Fitting an antibody to a loop and a helix on a bacteriophage protein

How should a binder cover a surface that mixes charges, polar groups and exposed backbone? On this bacteriophage protein, the site joins loops bearing arginine and asparagine to a helix bearing arginine, histidine and glutamate. Each charged side chain offers both a tip to pair with and a hydrocarbon stem to lie against.

Target sequence: MKIVTRMEAAKSGLNRFYTGKPCRNGHIAERYVINGTCVECANNSAKRHSNEFVMALRAAQGDV

Starting antibody Fv: VH: QITLKESGPTLVKPTQTLTLTCTVSGFSLTSYNVNWIRQPPGKALEWLGVINYLGQTFYNAAFMSRLTITKDNSKNQVVLTMNNMDPVDTATYYCAREADPNSGSEFDYWGQGTLVTVSS VL: DIQMTQSPSSLSASVGDRVTITCKASQDIRHNLAWYQQKPGKAPKLLIYDAYFRHTGVPDRFSGSGYGTDFTFTISSLQPEDIATYFCQQSFGDEDTFGQGTKLEIK

Predicted starting complex, target first:
């Protein structure tokens, strides 16, 4: 991944940028231009949130 | 049982360096991230920084020039060092564990906190 | 930096009342919001994570809702032991930030 600043990426019409540094959770990943967040952190957070609903649904349906 | 406990000096003079130790039990520092948060008397909580399970650190930009967080996994200790203390740094200092090391997450366990007073 | 604006700053209610506290984020944080209870002289205690889910051992009277920028915390029937300050916290950005708190008192 090529290192670009958030502003450089924005001016180039890109949706993501790479700082050259790991995020606070150690991910070597791009960041979203619009909010600066680590793409992998955001995906893991969404997955955890979704999984809470899946587990509740499965428990209510009796799935194992 | 998961616990965190802050220890260190409770009185610091202006310009001195504060060193606080967070001793943890019931979980491994190789599996969870530990954060430092402070609360000035009667004011909101301020996040200071984190040391992740890999030993990497990330600091609040407002404090990063004078803040260092280190850890010793085998001793179950996380150490906060804050240089050039000022009376405005008077606060209760907490260490807290993140619930999920794979994303930014909530703090599910907190230490009891230690009040640090900075005065002449 | 993501700013969290919490309201009201203080609130007085009677035992049995429904209490509602709000937080607004300065930008979309999706579901990445937690609510804490802090009693005087004590550390914060996690109540709600991911905007909706109660932490283990938290009574059913505590609930949360919201997505994006507008979040609500509710106590369905206020109890005497619920006297505390309540804080929201976002975990979406690299730097965690907290609401300024709501001091809840019993009439």
């Amino acid at each position: 991944m090529k290192i670009v600043t958030r502003m450089e990426a924005a001016k180039s019409g890109l949706n993501r940028f790479y700082t050259g540094k790991p995020c606070r959770n150690g991910h070597i990943a791009e960041r979203y231009v619009i909010n600066g967040t680590c793409v992998e952190c955001a995906n893991n957070s969404a997955k955890r949130h979704s999984n809470e609903f899946v587990m509740a649904l499965r428990a209510a349906q009796g799935d194992v | 049982q998961i616990t965190l406990k802050e220890s260190g000096p409770t009185l610091v003079k202006p310009t001195q360096t504060l060193t606080l130790t967070c001793t943890v039990s019931g979980f491994s520092l190789t599996s969870y991230n530990v954060n430092w948060i402070r609360q000035p008397p009667g004011k909101a909580l301020e996040w200071l920084g984190v040391i992740n399970y890999l030993g990497q650190t990330f600091y609040n930009a407002a404090f990063m020039s004078r803040l260092t967080i280190t850890k010793d996994n085998s001793k179950n200790q996380v150490v906060l060092t804050m240089n050039n203390m000022d009376p405005v740094d008077t606060a209760t200092y907490y260490c807290a564990r993140e619930a999920d090391p794979n994303s930014g997450s909530e703090f599910d366990y907190w230490g009891q906190g230690t009040l640090v007073t900075v005065s002449s | 930096d993501i700013q969290m604006t919490q309201s009201p700053s203080s609130l007085s209610a009677s035992v049995g009342d429904r209490v509602t506290i709000t937080c607004k984020a300065s930008q979309d944080i999706r579901h990445n919001l937690a609510w804490y209870q802090q009693k005087p002289g004590k550390a914060p205690k996690l109540l709600i994570y991911d905007a909706y889910f109660r932490h283990t051992g938290v009574p059913d009277r505590f609930s949360g809702s919201g997505y994006g920028t507008d979040f609500t915390f509710t106590i369905s029937s206020l109890q005497p032991e619920d006297i505390a300050t309540y804080f929201c916290q976002q975990s979406f950005g690299d730097e965690d930030t907290f609401g300024q708190g709501t001091k809840l008192e019993i009439k």

All structures and binding outcomes here are computed, not measured. Antibody residues carry H: for the heavy chain or L: for the light, numbered sequentially along each chain; target residues have no prefix. Each candidate is built on the current lead, initially the starting design.

(1) This candidate has serine in place of H:Ala99, aspartate in place of H:Gly104, tyrosine in place of L:His31 and isoleucine in place of L:Phe92. Originally, the alanine grazes Arg48 and the glycine Asn25, the histidine hydrogen-bonds to Ser45 and touches His49, and the phenylalanine covers Asn35 and Thr37. It scores below the starting design and is dropped. L:Tyr31 bonds to the helix backbone, but L:Ile92 misses Asn35 and H:Asn102 stops packing against Asn44, losses that may outweigh the gains.

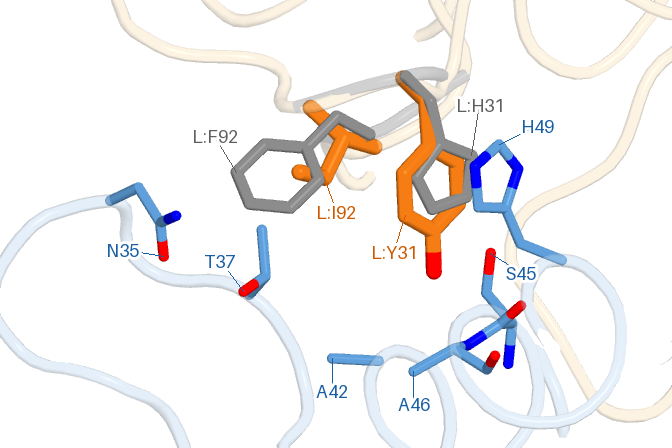
Tyrosine in place of L:His31 and isoleucine in place of L:Phe92 near Thr37, Ser45 and His49, with old side chains gray, new ones orange and target residues blue. These views use one predicted model apiece and draw its polar contacts as dashes; the text counts only contacts that most of the models share.

(2) Leucine goes in place of both H:Gln56, which rests on Pro22, and H:Phe58, which rests on Arg24. The result scores far below the starting design. No reliable binding geometry emerges, so contacts cannot explain the drop.

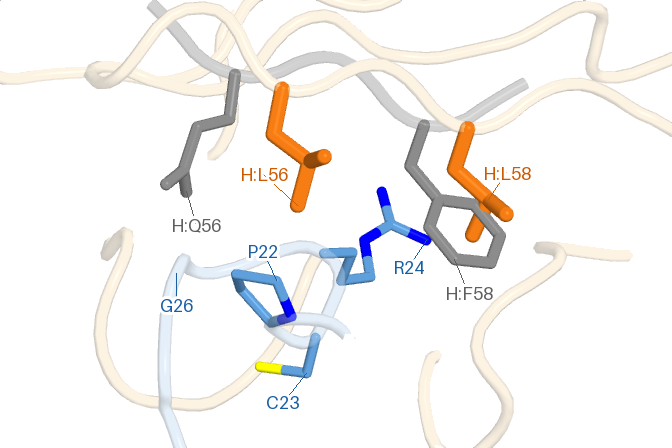
Leucines in place of H:Gln56 and H:Phe58, near Pro22 and Arg24.

(3) Histidine in place of H:Gly104, which grazes Asn25, accompanies tryptophan in place of L:Asp50, a salt-bridge partner of Arg48. The candidate scores about level with the starting design, which stays. H:His104 hydrogen-bonds to Arg24 and L:Trp50 spreads over Arg48, His49 and Glu52. Losing the salt bridge and some heavy-chain contacts with Arg24 and Asn25 may cancel these gains.

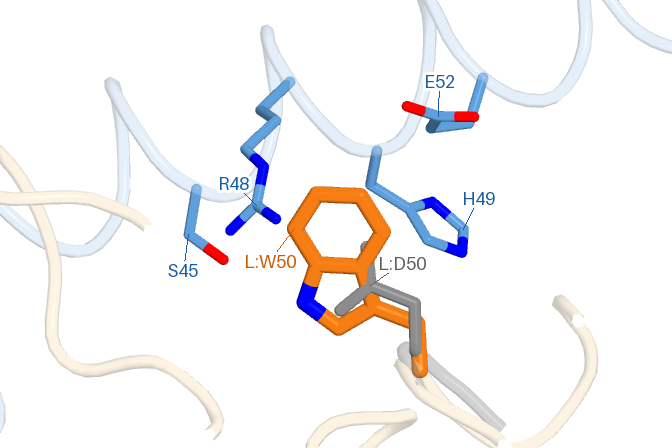
Tryptophan in place of L:Asp50, near Arg48, His49 and Glu52.

(4) Histidine in place of H:Gly104, beside Asn25, now comes with phenylalanine in place of L:His31, which bonds to Ser45 and touches His49. This pair scores above the starting design and becomes the current lead. H:His104 again engages Arg24, while L:Phe31 lies across Ser45, Ala46 and His49. Ring packing seems an adequate substitute for the lost hydrogen bonds, though neither change is tested alone.

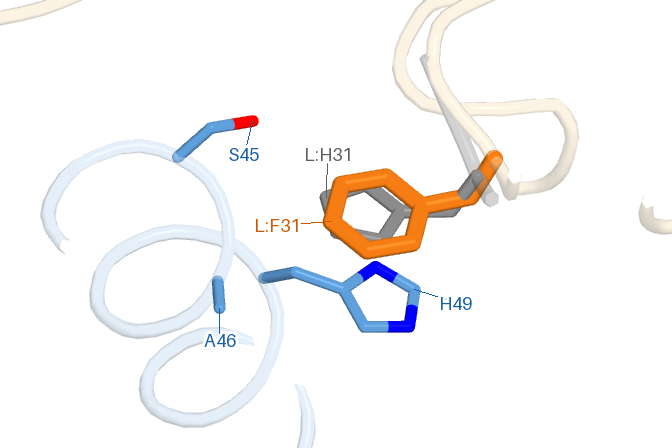
Phenylalanine in place of L:His31, near Ser45, Ala46 and His49.

(5) Glutamate goes in place of H:Asn35, which hydrogen-bonds to Arg24, and aspartate in place of H:Val50, which only brushes it. The candidate scores below the current lead. Both acids form salt bridges with Arg24, but H:Glu98 loses its own and H:His104 loses its hydrogen bond there. The acids probably compete for one guanidinium group while repelling each other.

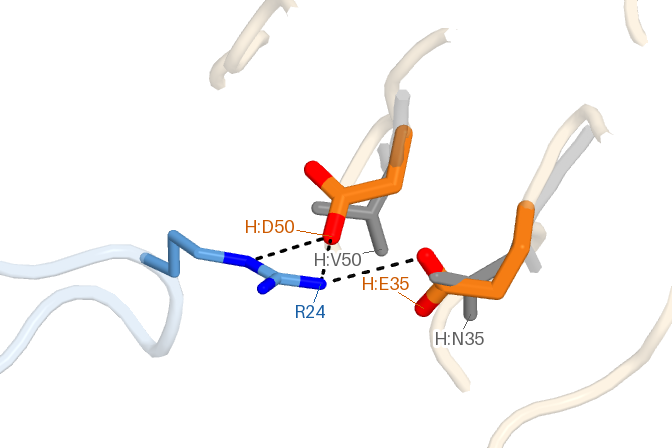
Glutamate in place of H:Asn35 and aspartate in place of H:Val50, around Arg24.

(6) Tyrosine in place of L:Phe31, which covers Ser45, Ala46 and His49, joins phenylalanine in place of L:Asp50, the partner of Arg48. Scoring above the current lead, this candidate replaces it. L:Tyr31 keeps only His49, while L:Phe50 spans Arg48, His49 and Glu52. Broad coverage of the helix may be worth more than the salt bridge, whose charges are costly to strip of water.

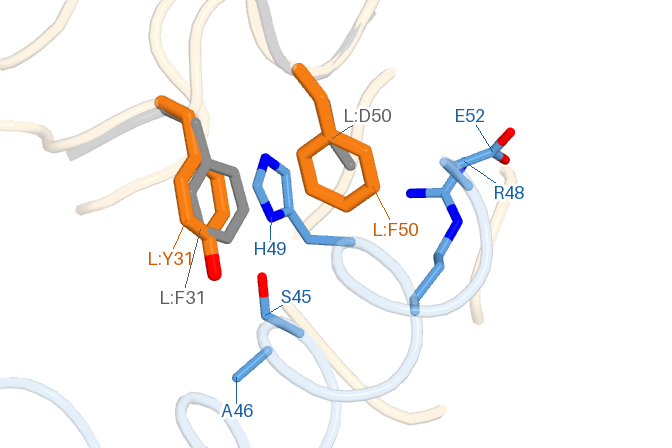
Phenylalanine in place of L:Asp50 and tyrosine in place of L:Phe31, near Arg48, His49 and Glu52.

(7) Arginine goes in place of H:Asn102, which touches Asn44 and bonds to it through its own backbone, and aspartate in place of L:Phe50, which spans Arg48, His49 and Glu52. The result scores below the current lead. H:Arg102 preserves the Asn44 contacts and L:Asp50 regains the Arg48 salt bridge. The missing ring is a likely cause, although the added arginine may also cost something.

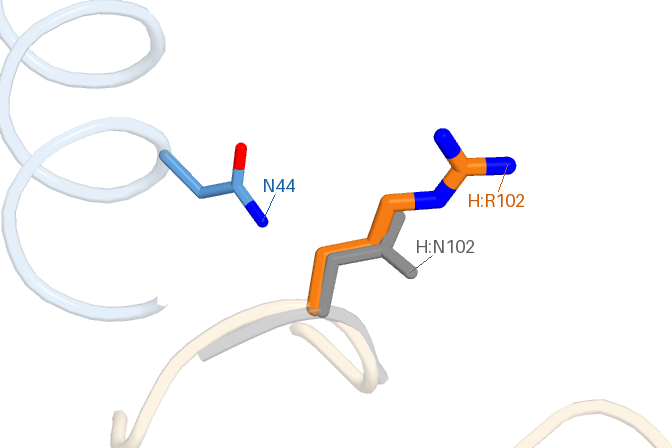
Arginine in place of H:Asn102, beside Asn44.

(8) Glutamate in place of H:Asn102, the Asn44 contact, is paired with arginine in place of L:Phe53, which lies against the target's Glu52 and Phe53. This candidate scores below the current lead. H:Glu102 holds Asn44 and L:Arg53 forms a salt bridge with Glu52, but the target's Phe53 loses its ring partner, and L:Tyr49 and L:Phe50 stop packing against Glu52. An ion pair again seems poor compensation for aromatic packing.

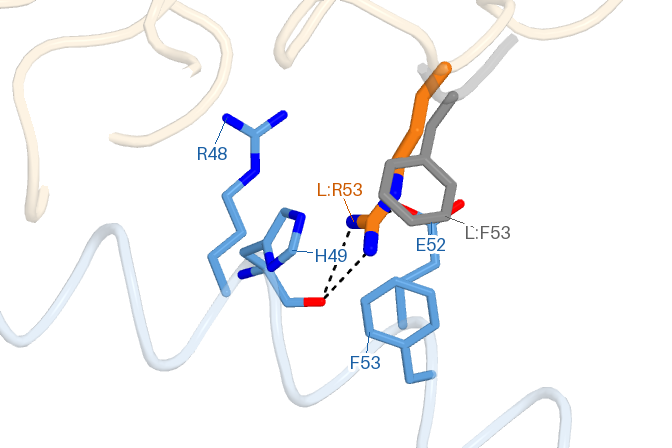
Arginine in place of L:Phe53, near the target's His49, Glu52 and Phe53.

(9) Aspartate goes in place of H:Glu98, salt-bridged to Arg24, and leucine in place of L:Gly93, which has no lasting contact. The candidate scores roughly even with the current lead and is not kept. The shorter acid loses the bridge, and the leucine only skims Asn35 and Thr37. Renewed contacts from H:Asn33, H:Trp47 and H:Val50 may make up the difference.

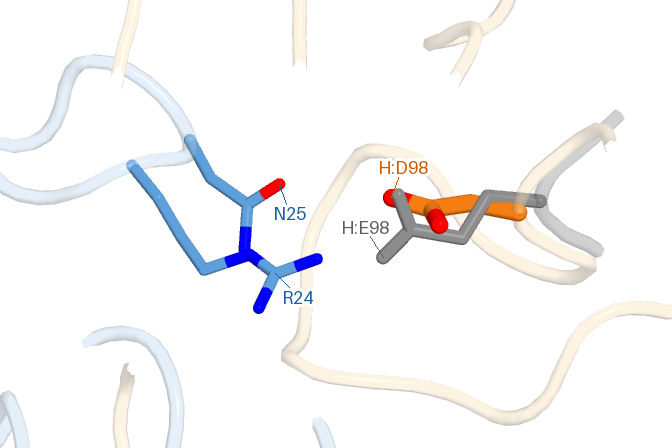
Aspartate in place of H:Glu98, near Arg24 and Asn25.

(10) The changes are glutamate in place of H:Pro101, glycine in place of L:Asn32, arginine in place of L:Tyr49 and methionine in place of L:Phe50. The first three old residues hydrogen-bond to Asn25, Ser45 and Glu52 respectively, and the fourth covers the helix. Together they score far below the current lead. The complex cannot be modelled with confidence, so blaming the lost rings is only a guess.

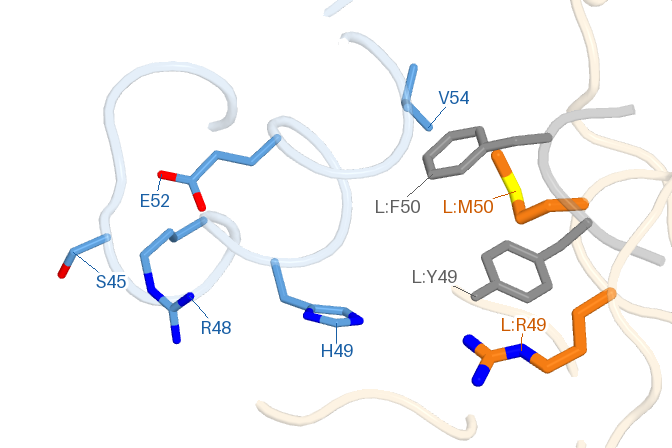
Methionine in place of L:Phe50 and arginine in place of L:Tyr49, near Arg48, His49 and Glu52.

(11) Serine goes in place of H:Ala99, which grazes Arg48, and leucine in place of L:Phe92, L:Gly93 and L:Asp96. The phenylalanine covers Asn35 and Thr37, the glycine lacks a regular partner, and the aspartate pairs with Arg24. This candidate scores above the current lead, and all its changes carry forward. L:Leu92 keeps the packing and adds a backbone hydrogen bond to Thr37, L:Leu93 covers Gly36 and Thr37, and L:Leu96 lies against Arg24. A closer nonpolar fit probably helps, with H:Glu98 still balancing the arginine's charge.

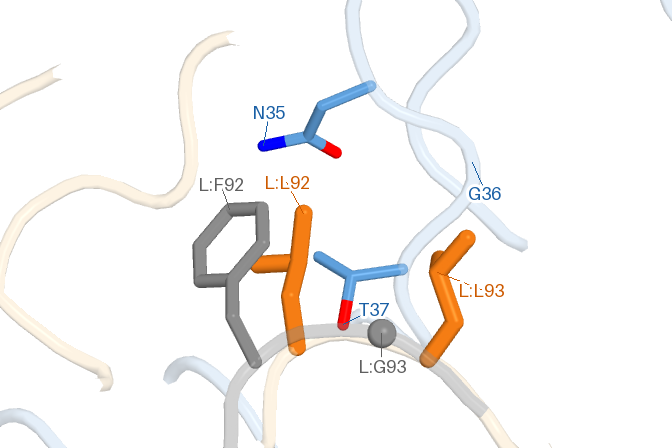
Leucines in place of L:Phe92 and L:Gly93, near Asn35, Gly36 and Thr37.

(12) The new current lead receives arginine in place of H:Asn102, whose backbone bonds to Asn44, and aspartate in place of L:Phe50, now on Ser45, Arg48 and His49. The pair scores far below it. The Asn44 bond survives, but L:Asp50 reaches only His49, and H:His104 loses contacts with Thr37 and Arg48. No salt bridge replaces the ring this time, which may explain the steeper fall.

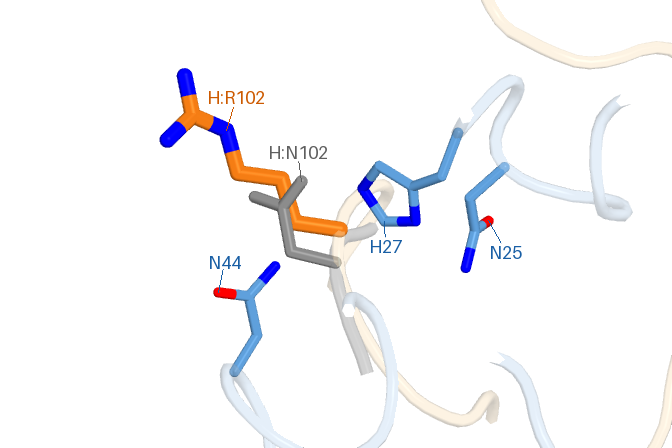
Arginine in place of H:Asn102, near Asn25, His27 and Asn44.

(13) This candidate has arginine in place of H:Glu98, isoleucine in place of L:Leu92, valine in place of L:Leu93 and glycine in place of L:Asp94. The glutamate pairs with Arg24, the leucines cover Asn35 through Thr37, and the aspartate bonds to Arg24 and pairs with Arg31. It scores far below the current lead, with no dependable placement on the target. Removing acids and adding positive charge beside arginines is a plausible cause.

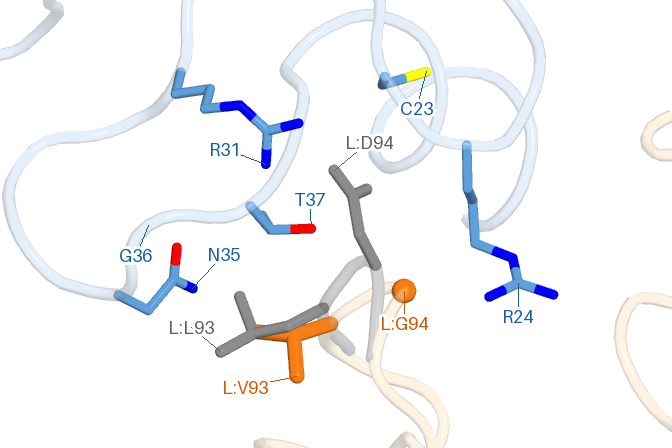
Glycine in place of L:Asp94 and valine in place of L:Leu93, overlaid on the current lead's pose near Arg24, Arg31 and Thr37.

(14) Histidine goes in place of L:Tyr31, which touches His49 and bonds to the Ala46 backbone, and aspartate in place of L:Phe50, which covers Ser45, Arg48 and His49. These starting residues score below the current lead. L:His31 keeps only His49, and L:Asp50 pairs with Arg48. Every return to this aspartate has lost ground, suggesting that the ring matters, though another change always accompanies it.

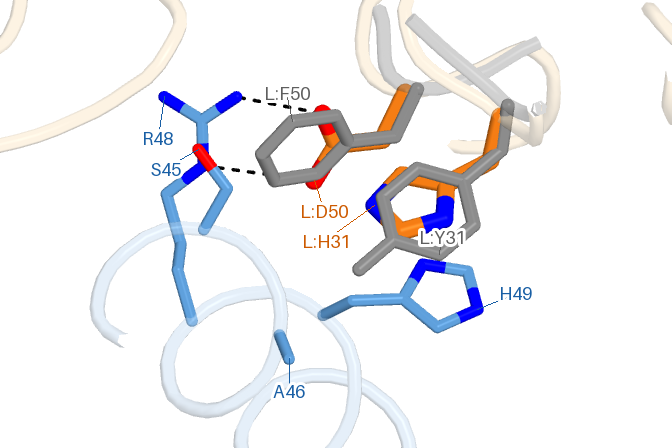
Aspartate in place of L:Phe50 and histidine in place of L:Tyr31, near Ala46, Arg48 and His49.

(15) Isoleucine goes in place of H:Leu54, H:Phe58 and H:Ser103, and aspartate in place of L:Arg30. The leucine and arginine only skim the target's loops, the phenylalanine covers Pro22 through Arg24, and the serine touches Asn44 and Ser45 and bonds to Asn25 and Arg48. The candidate scores below the current lead. H:Ile58 retains only Arg24, and H:Ile103 presses against Arg48 without the hydrogen bond. Losing the ring and the hydroxyl may both contribute.

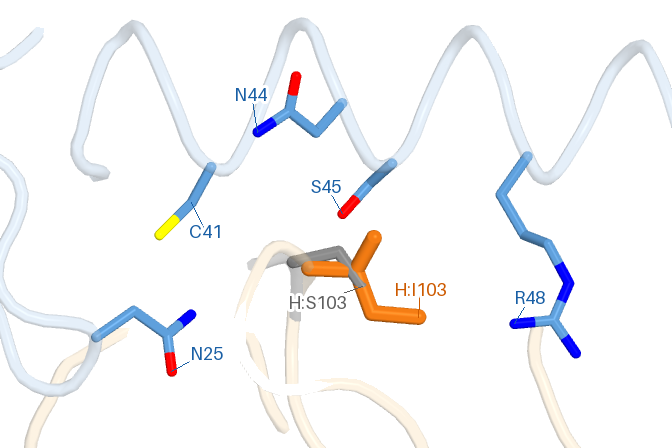
Isoleucine in place of H:Ser103, near Asn25, Asn44, Ser45 and Arg48.

The best design is candidate 11, which scores far above the start and has a confidently predicted interface. It carries H:Ser99, H:His104, L:Tyr31, L:Phe50, L:Leu92, L:Leu93 and L:Leu96.

Final sequence: VH: QITLKESGPTLVKPTQTLTLTCTVSGFSLTSYNVNWIRQPPGKALEWLGVINYLGQTFYNAAFMSRLTITKDNSKNQVVLTMNNMDPVDTATYYCARESDPNSHSEFDYWGQGTLVTVSS VL: DIQMTQSPSSLSASVGDRVTITCKASQDIRYNLAWYQQKPGKAPKLLIYFAYFRHTGVPDRFSGSGYGTDFTFTISSLQPEDIATYFCQQSLLDELTFGQGTKLEIK

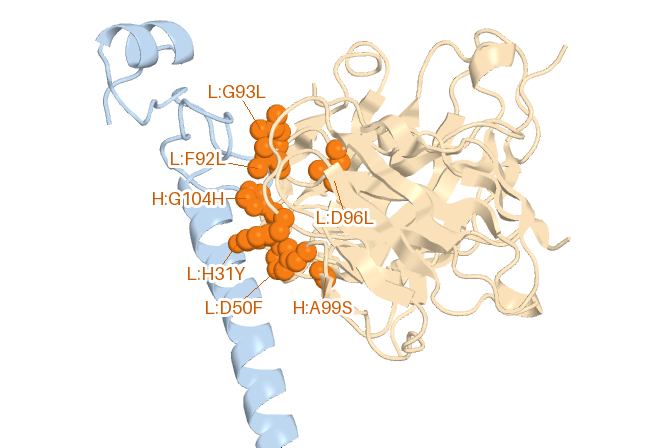
The final complex, with the target pale blue, the antibody pale orange and side chains that differ from the start as orange spheres.

At the target's loops, the predictions favor well-placed acids amid nonpolar packing. H:Glu98 pairs with Arg24 and L:Asp94 with Arg31, while H:Val50, H:Phe58 and L:Leu96 surround Arg24. The neutral amides H:Asn33, H:Asn35 and H:Asn52 hydrogen-bond to Arg24 or Asn25, and L:Leu92 and L:Leu93 cover Asn35 through Thr37.

Along the helix, they favor aromatic rings at L:Tyr31, L:Tyr49, L:Phe50 and L:Phe53, with H:Glu106 balancing Arg48. Polar side chains suit the middle: H:Ser103 bonds to Arg48, and H:His104, earlier modelled on Arg24, finally sits against Thr37, Cys41, Ala42 and Ser45.

Because the changes come in groups, preferences at single positions remain inferences. The predictions argue against crowding Arg24 with extra acids, stripping away the acids at H:98 and L:94, shrinking H:Phe58, and trading the helix-facing rings for charged side chains.